# Reading a minibinder interface on a Flavobacterium PrcB family protein

The target, a protease complex subunit of the PrcB family from Flavobacterium, had this sequence: MKTLLLSLVIFISLSCSNTDDDNSKTTDIETPITPTLIGKSSISNPSTPLQNVLITNQLQWDSLLLSMNEVNNVSNGFTETNINFNNYDIVAAFRNPISNSGSSVDITNIVENQTQRLVTIQYLTNGFNANIAQPFHIVKIPKSSKPVIFQ

The 68-residue minibinder started as: DKKEDKVKSLLKQAEKALKSGDDSKAQKLISKILKAIKSGGFSDPAFVSYLKSVLKRIIKKAMENMSQ

This is the structural model for those sequences.
């Protein structure tokens, strides 16, 4: 029930600490993944802050959209909302709610190695605004069974 | 009014499908409810807020069923 989109965030911490770091770091070849933009904006006056998430199926996408559209229909600005999850996954990046109108969260790089998909995120804090908003950056990428690590 | 009753019925059917383990039926019903919300036409904003809240719980339950 009120459990936990938090479980989706945990993907990041578990992947980093587990196995032979030496092997994964020395033998992995990284292949660039070109993301396709779905939406990059902010959620005005968010009720429950959202966290970084990998979406691999329709139910997860529906859940995210319901949360994002709780106050305003922010998905009206998306390039597409009907996603074929047989061919694609969605990577959604969020930062904390912030009052700076020029602020963003940016997916700057995505690479795939033998075990993981590594998503690099940067935050830009800029401008001033009275209204609280939560910046987001959502893209689709080719379907894969590999977990995503937000870094 | 008639649309509200229809959507309430779809919600009950989705919950029943989840309880009986028919995840495919539940997903189809969830999709129908989401389309109804997107198309609008509800006169009561409080009902739409309630509907979104209930649907969020149903989707969460469906995801839990599939991950176990």
């Amino acid at each position: 029930m009120k459990t936990l989109l938090l479980s989706l965030v945990i993907f990041i911490s578990l992947s980093c600490s587990n196995t032979d770091d030496d092997n994964s770091k020395t033998t992995d070849i990284e292949t660039p993944i070109t993301p396709t933009l779905i939406g990059k904006s902010s959620i005005s006056n968010p009720s429950t802050p959202l966290q970084n998430v990998l979406i691999t199926n329709q139910l997860q996408w529906d859940s995210l959209l319901l949360s994002m559209n709780e106050v305003n229909n922010v998905s009206n600005g998306f390039t597409e909302t009907n996603i074929n999850f047989n061919n694609y996954d969605i990577v959604a990046a969020f930062r904390n709610p912030i009052s700076n109108s020029g602020s963003s969260v940016d997916i700057t790089n995505i690479v795939e190695n033998q075990t993981q998909r590594l998503v690099t995120i940067q935050y830009l804090t800029n401008g001033f605004n009275a209204n609280i908003a939560q910046p987001f950056h959502i893209v689709k990428i080719p379907k894969s069974s590999k977990p995503v690590i937000f870094q | 009014d008639k649309k509200e009753d229809k959507v309430k019925s779809l919600l009950k059917q989705a919950e029943k499908a989840l309880k009986s383990g028919d995840d495919s039926k539940a997903q189809k019903l969830i999709s129908k409810i989401l389309k109804a919300i997107k198309s609008g036409g509800f006169s009561d904003p409080a009902f739409v807020s309630y509907l979104k809240s209930v649907l969020k719980r149903i989707i969460k339950k469906a995801m839990e069923n599939m991950s176990q």

The binder's second and third helices lay against a target helix that presented two leucines, Leu59 and Leu66, among polar residues such as Asp62 and Ser63, with Glu70 in the following loop. All structures and changes in binding here came from computation, not experiment. Each trial altered the binder's parent sequence, meaning the best design up to that point.

## Around the target's two leucines

Trial 1 put leucine in place of Met63, which rested against target Leu59 and Gln60. The variant was superior by the score and became the parent sequence. Leucine kept both contacts, although binder Ile30 lost touch with target Leu59. A less flexible hydrophobic side chain may have filled the same space at a lower cost in ordering.

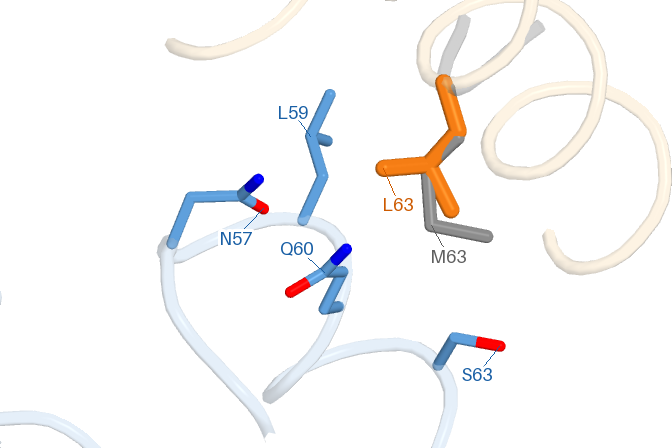
Leucine in place of Met63 near target Leu59 and Gln60, with the old side chain gray, the new one orange and target residues blue. In every panel, a dashed line is a polar contact in that particular model; some don't hold up in repeat predictions, and the text doesn't count them.

Trial 2 tried arginine in place of Lys56, which lay against target Leu66. This was far inferior by the score. No reliable binding arrangement emerged, and the contacts did not explain why so conservative a swap mattered.

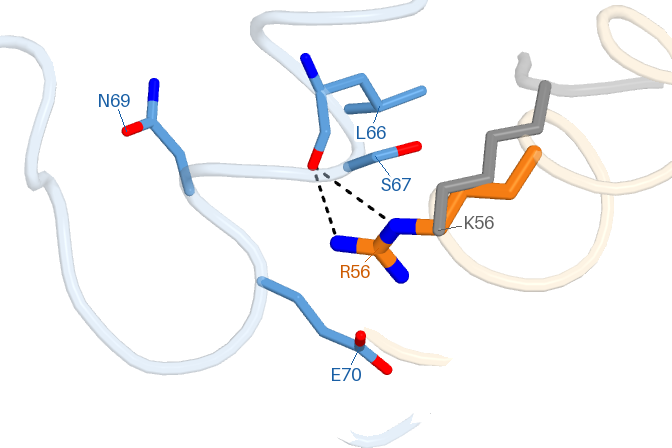
Arginine in place of Lys56, with target Leu66 and Glu70.

Trial 3 combined glutamate in place of Leu55 with alanine in place of Ile59. The leucine had touched target Leu66, and the isoleucine target Leu59, Asp62 and Ser63. By the score, the pair was far inferior, and its placement was uncertain. Adding charge beside a leucine while shrinking a neighboring side chain probably undermined the hydrophobic center.

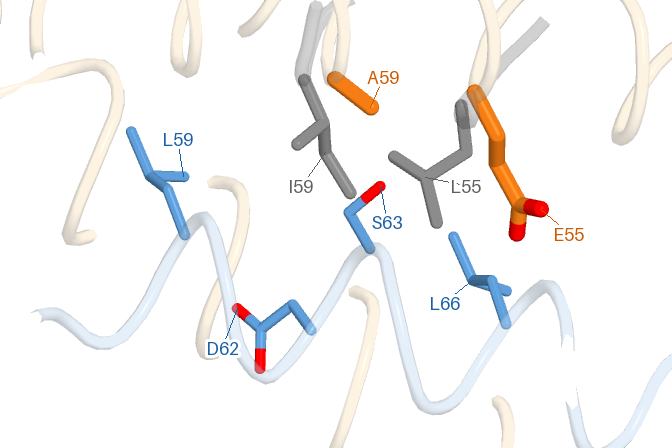
Glutamate in place of Leu55 and alanine in place of Ile59, overlaid on the parent's pose near target Leu59 and Leu66.

In trial 4, histidine went in place of Gln27, a neighbor of target Leu59. The result was inferior by the score. The binder could not be positioned with confidence; perhaps a rigid ring followed the leucine's surface less well than glutamine did.

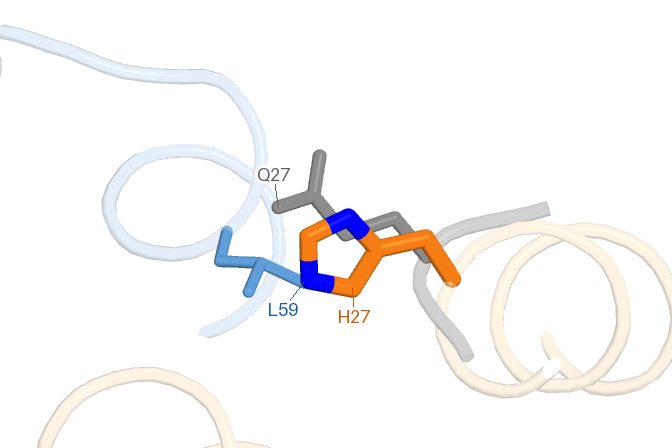
Histidine in place of Gln27, beside target Leu59.

Trial 5 used threonine in place of Ser31, which had no consistent target contact. It proved inferior by the score. Yet threonine hydrogen-bonded to target Asp62, and binder Ile30 and Met66 gained contact with target Leu59. Those gains did not account for the outcome, though threonine's branching is generally somewhat unfavorable in helices.

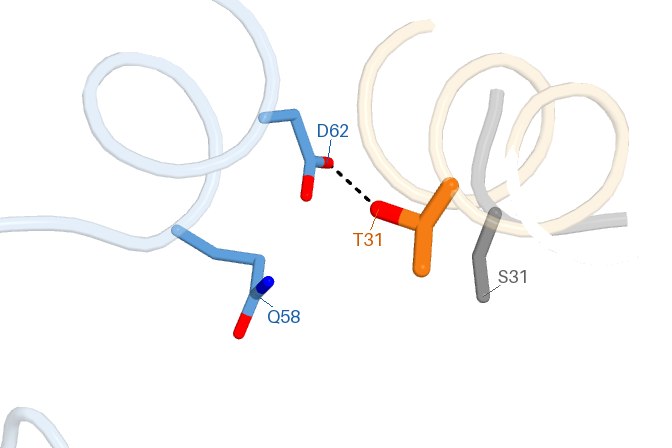
Threonine in place of Ser31, near target Gln58 and Asp62.

## Along the binder's third helix

Trial 6 introduced arginine in place of Lys52 and glutamine in place of Met66. The lysine had touched target Leu66 and hydrogen-bonded to the backbone of target Asn69, while the methionine only grazed target Asn57 and Leu59. Superior by the score, this pair was carried forward.

The binder shifted. Arg52 hydrogen-bonded to the backbones of target Leu66 and Asn69 and lay against that leucine and Glu70. Gln66 hydrogen-bonded to target Asn57 and touched Leu59. Arginine's multiple donors suit the exposed carbonyls at a helix end, but either swap could have supplied the gain.

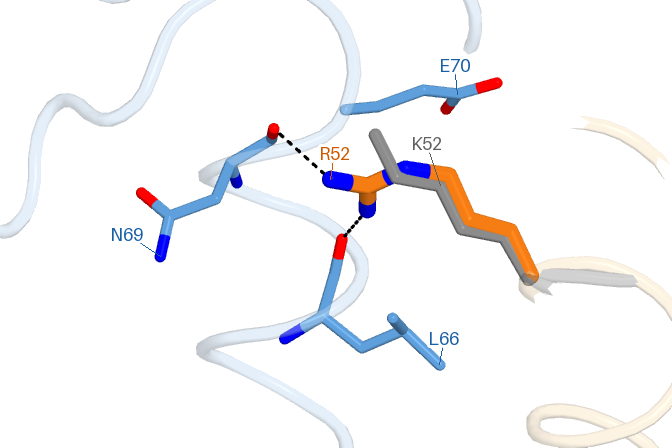
Arginine in place of Lys52 near target Leu66, Asn69 and Glu70, with the old binder overlaid on the new pose.

Trial 7 placed valine in place of Ala62, which touched target Leu59, and phenylalanine in place of Gln66, the partner of target Asn57 and Leu59. The score rated it far inferior. Valine kept its contact, but phenylalanine found no stable partner, the binder moved, and Arg52 lost its bond to target Asn69. Extra bulk at either position may have displaced the helix.

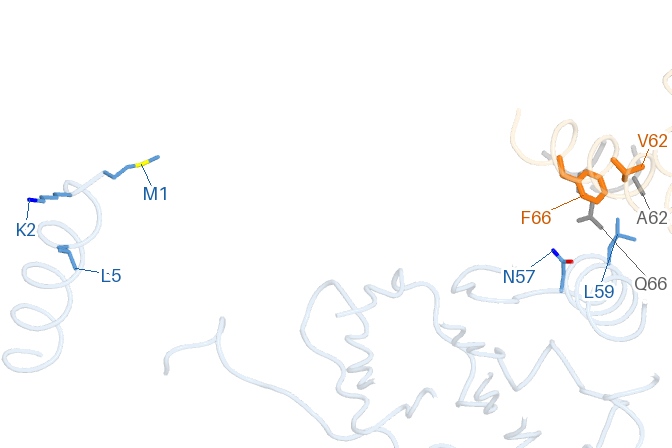
Valine in place of Ala62 and phenylalanine in place of Gln66, near target Asn57 and Leu59.

Trial 8 paired aspartate in place of Ser31 with arginine in place of Lys56. The serine had brushed target Asp62; the lysine touched target Leu66 and formed a salt bridge with Glu70. The variant was about level by the score, so the parent sequence stayed. Asp31 sat near the like charge of target Asp62, and Arg56 only skimmed target Leu66, Ser67 and Glu70. Neither looked helpful, but this background evidently tolerated the arginine that had fared badly in trial 2.

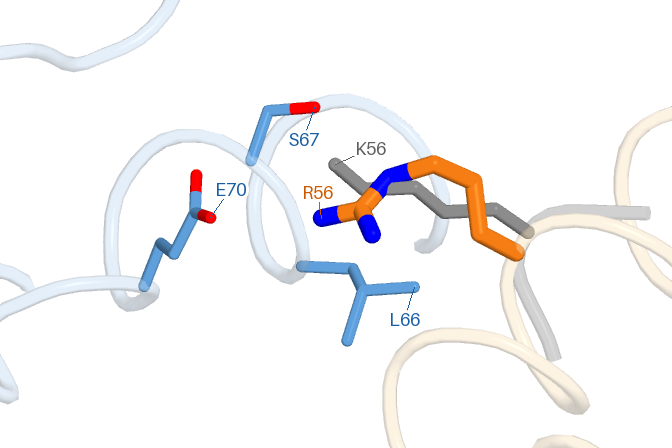
Arginine in place of Lys56, with target Leu66, Ser67 and Glu70.

For trial 9, the swaps were valine in place of Ile59, which rested on target Asp62 and Ser63, and arginine in place of Gln66, still bonded to target Asn57. This came out far inferior by the score. In a shifted pose, valine touched target Leu59 and Ser63, while arginine hardly reached Leu59. Binder Leu18 gained target Leu59 and Arg52 bonded to target Asn73, but binder Leu34, Arg52 and Ala62 lost packing on the target helix. That loss probably outweighed the gains.

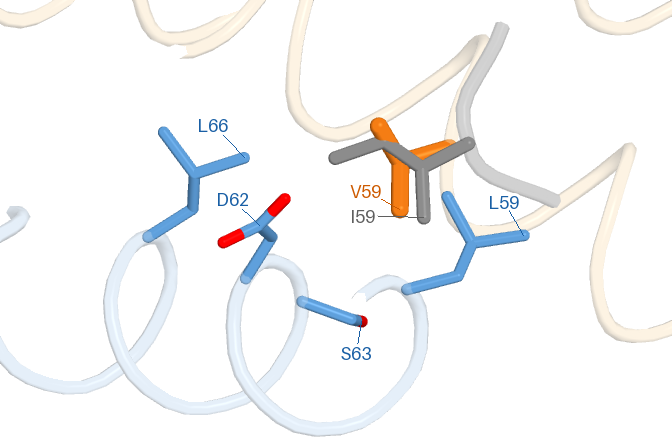
Valine in place of Ile59, among target Leu59, Asp62, Ser63 and Leu66.

Trial 10 brought arginine in place of Lys56, the salt-bridge partner of target Glu70, together with leucine in place of Gln66, the hydrogen-bond partner of target Asn57. The combination was superior by the score and became the parent sequence. Both polar interactions disappeared, and Arg56 made only glancing contacts. The new leucine sat against target Leu59, and binder Leu34 gained target Leu65. Better hydrophobic packing was a plausible cause, although the leucine was not tested alone.

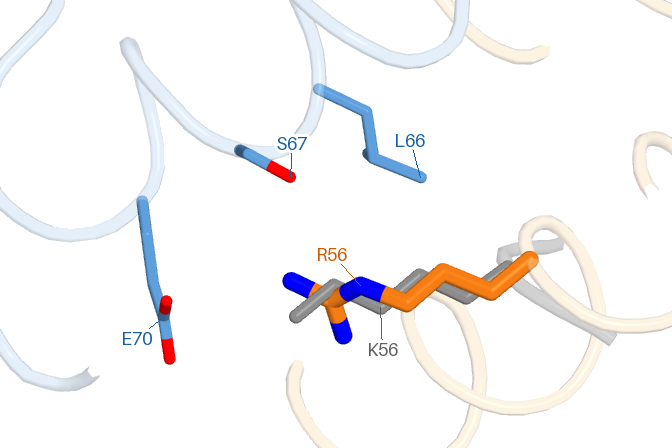
Arginine in place of Lys56, beside target Leu66, Ser67 and Glu70.

## The second helix and its neighbors

Trial 11 tested valine in place of Ile30 and threonine in place of Ser31. In the parent, the isoleucine touched target Asp62 and the serine hydrogen-bonded to it. The outcome was far inferior by the score. Both interactions survived, and binder Gln27 gained target Gln58, so the contacts offered no explanation. Threonine had now appeared here in two inferior variants.

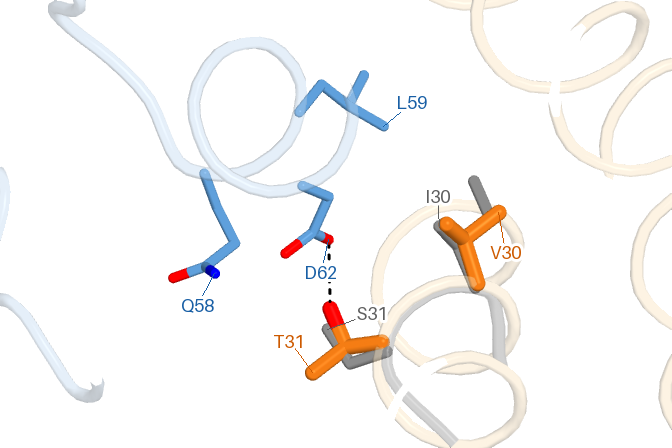
Valine in place of Ile30 and threonine in place of Ser31, near target Asp62.

Trial 12 had threonine in place of Gln27 and glutamine in place of the binder's Leu66, both of which had touched target Leu59. By the score it was inferior. Threonine contacted target Gln58 instead, and glutamine kept Leu59 while restoring the bond to target Asn57. Binder Leu63 picked up target Gln60, but Leu34 lost target Leu65. Reduced cover of the target's leucines may have cost more than the hydrogen bond returned.

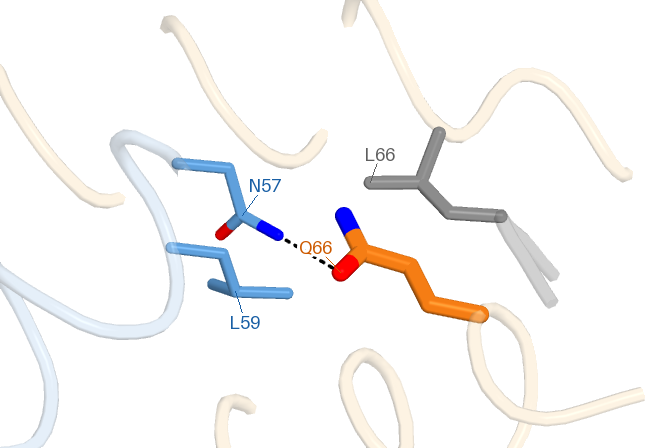
Glutamine in place of binder Leu66, near target Asn57 and Leu59.

Trial 13 set tyrosine in place of Ile30, against target Asp62, and histidine in place of Leu55, against target Leu66. It was far inferior by the score. No dependable pose was found, possibly because polar rings fitted poorly where aliphatic side chains had been.

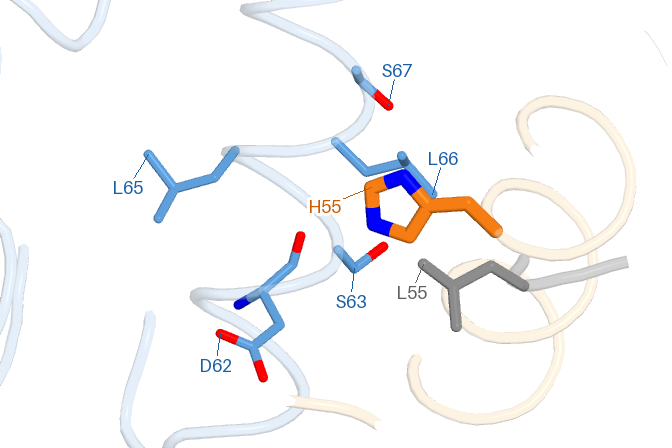
Histidine in place of Leu55, overlaid on the parent's pose near target Leu65 and Leu66.

Trial 14 put threonine in place of Lys38, which had hydrogen bonds to target Ser75 and Asn76 and a backbone hydrogen bond to Asn73. The score judged this far superior, and it became the parent sequence. Threonine kept the backbone bond and nestled against target Asn73, giving up the other two partners, while binder Gln27 gained target Gln58. A compact side chain may have seated better here than a long lysine whose exposed hydrogen bonds competed with water.

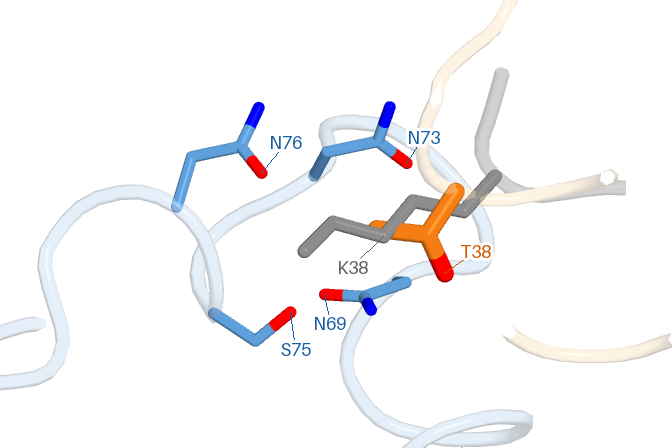
Threonine in place of Lys38, with target Asn73, Ser75 and Asn76.

## Across the paired helices

Trial 15 used lysine in place of both Gln27 and Arg52. The glutamine had touched target Gln58 and Leu59, and the arginine held the backbone at target Leu66 and Asn69. This variant was far inferior by the score. The binder repositioned, leaving Lys27 faintly touching target Glu70 and Lys52 faintly touching target Leu59. Each now lay at the opposite end of the site, suggesting that the swaps together had removed features that oriented the binder.

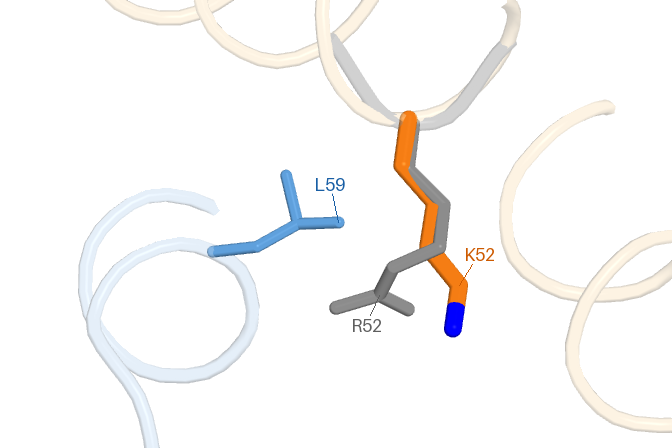
Lysine in place of Arg52 near target Leu59, with the old binder overlaid on the new pose.

Trial 16 combined glutamate in place of Leu55, on target Leu66, with leucine in place of Ile59, on target Asp62 and Ser63. Far inferior by the score, it yielded no trustworthy pose. Position 59 kept its hydrophobic bulk this time, which cast suspicion on the glutamate shared with trial 3 without isolating it.

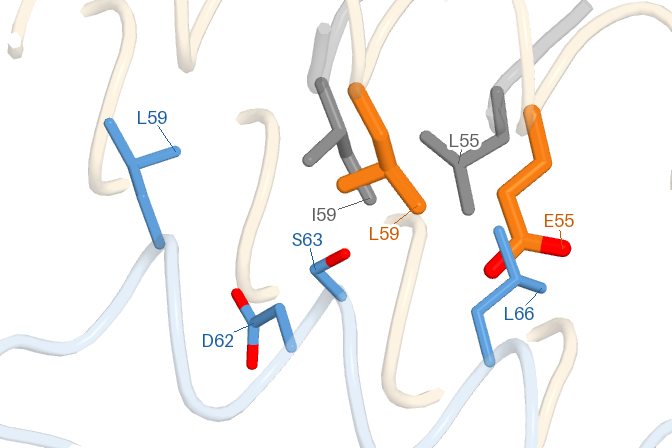
Glutamate in place of Leu55 and leucine in place of Ile59, overlaid on the parent's pose near target Ser63 and Leu66.

In trial 17, proline went in place of Leu34, which spanned target Asp62, Leu65 and Leu66. The swap was far inferior by the score. Proline made no lasting contact, Thr38 lost target Asn73, and Arg52 lost target Glu70, although Ile30 gained target Leu59. Proline probably both removed a central packing surface and distorted the helix.

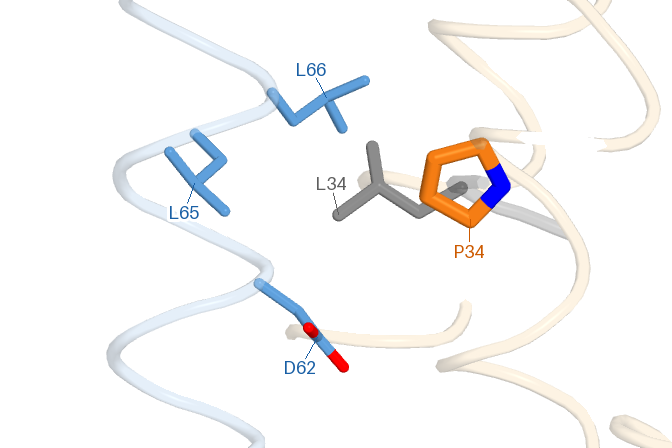
Proline in place of Leu34, facing target Asp62, Leu65 and Leu66.

Trial 18 tried tryptophan in place of that same Leu34, with alanine in place of the binder's Leu66, by then only grazing target Asn57 and Leu59. It ranked far inferior by the score. The complex had no well-defined arrangement. Tryptophan may have been too large for the central position, though alanine could also have contributed.

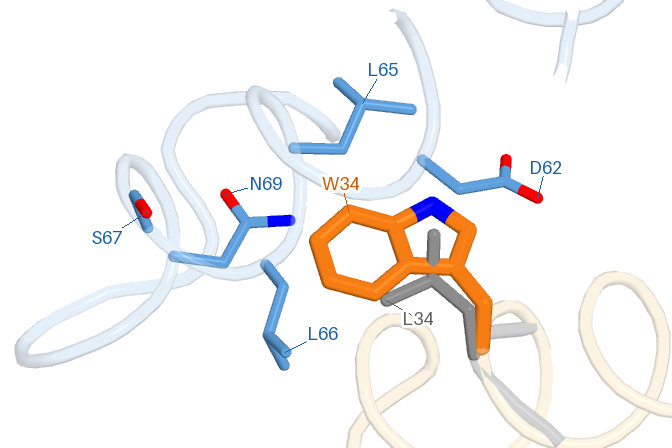
Tryptophan in place of Leu34, overlaid on the parent's pose near target Asp62, Leu65 and Leu66.

## What the target wants from a binder

The best design came from trial 14. It was far superior to the start by the score and had a confidently predicted interface. It carried Thr38, Arg52, Arg56, Leu63 and Leu66, in this sequence: DKKEDKVKSLLKQAEKALKSGDDSKAQKLISKILKAITSGGFSDPAFVSYLRSVLRRIIKKALENLSQ

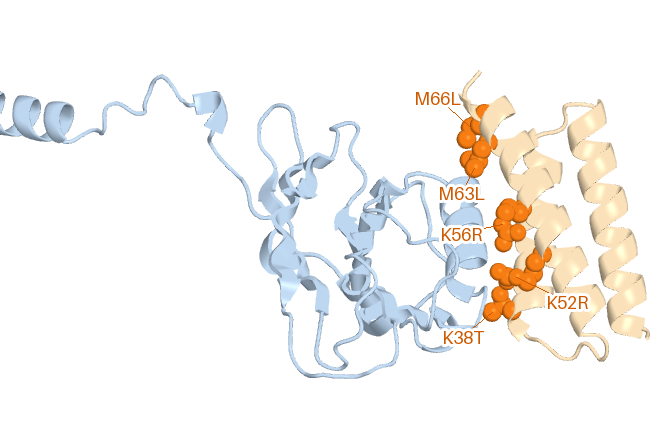
The final complex, with the target pale blue, the binder pale orange and side chains differing from the start as orange spheres.

The predictions favored a medium-sized aliphatic center. Binder Leu34 and Leu55 covered target Leu66, Ile30 and Ile59 lay against target Asp62, and Ala62 and Leu63 met target Leu59. Around them, the favored design used Gln27 against target Gln58 and Leu59, Ser31 bonded to target Asp62, Arg52 on the backbone at the target helix's end, and compact Thr38 against target Asn73. Only Leu63 and Thr38 improved the design as single swaps, and binder Arg56 and Leu66 made no firm contacts in the final model.

The predictions disfavored proline at binder position 34, histidine at 27 and threonine at 31. With less certainty, because the swaps came in pairs, they also argued against polar or charged residues at 55, shrinking 30 or 59, and large rings at 30 or 34. Close fit appeared to matter more for predicted binding than extra hydrogen bonds.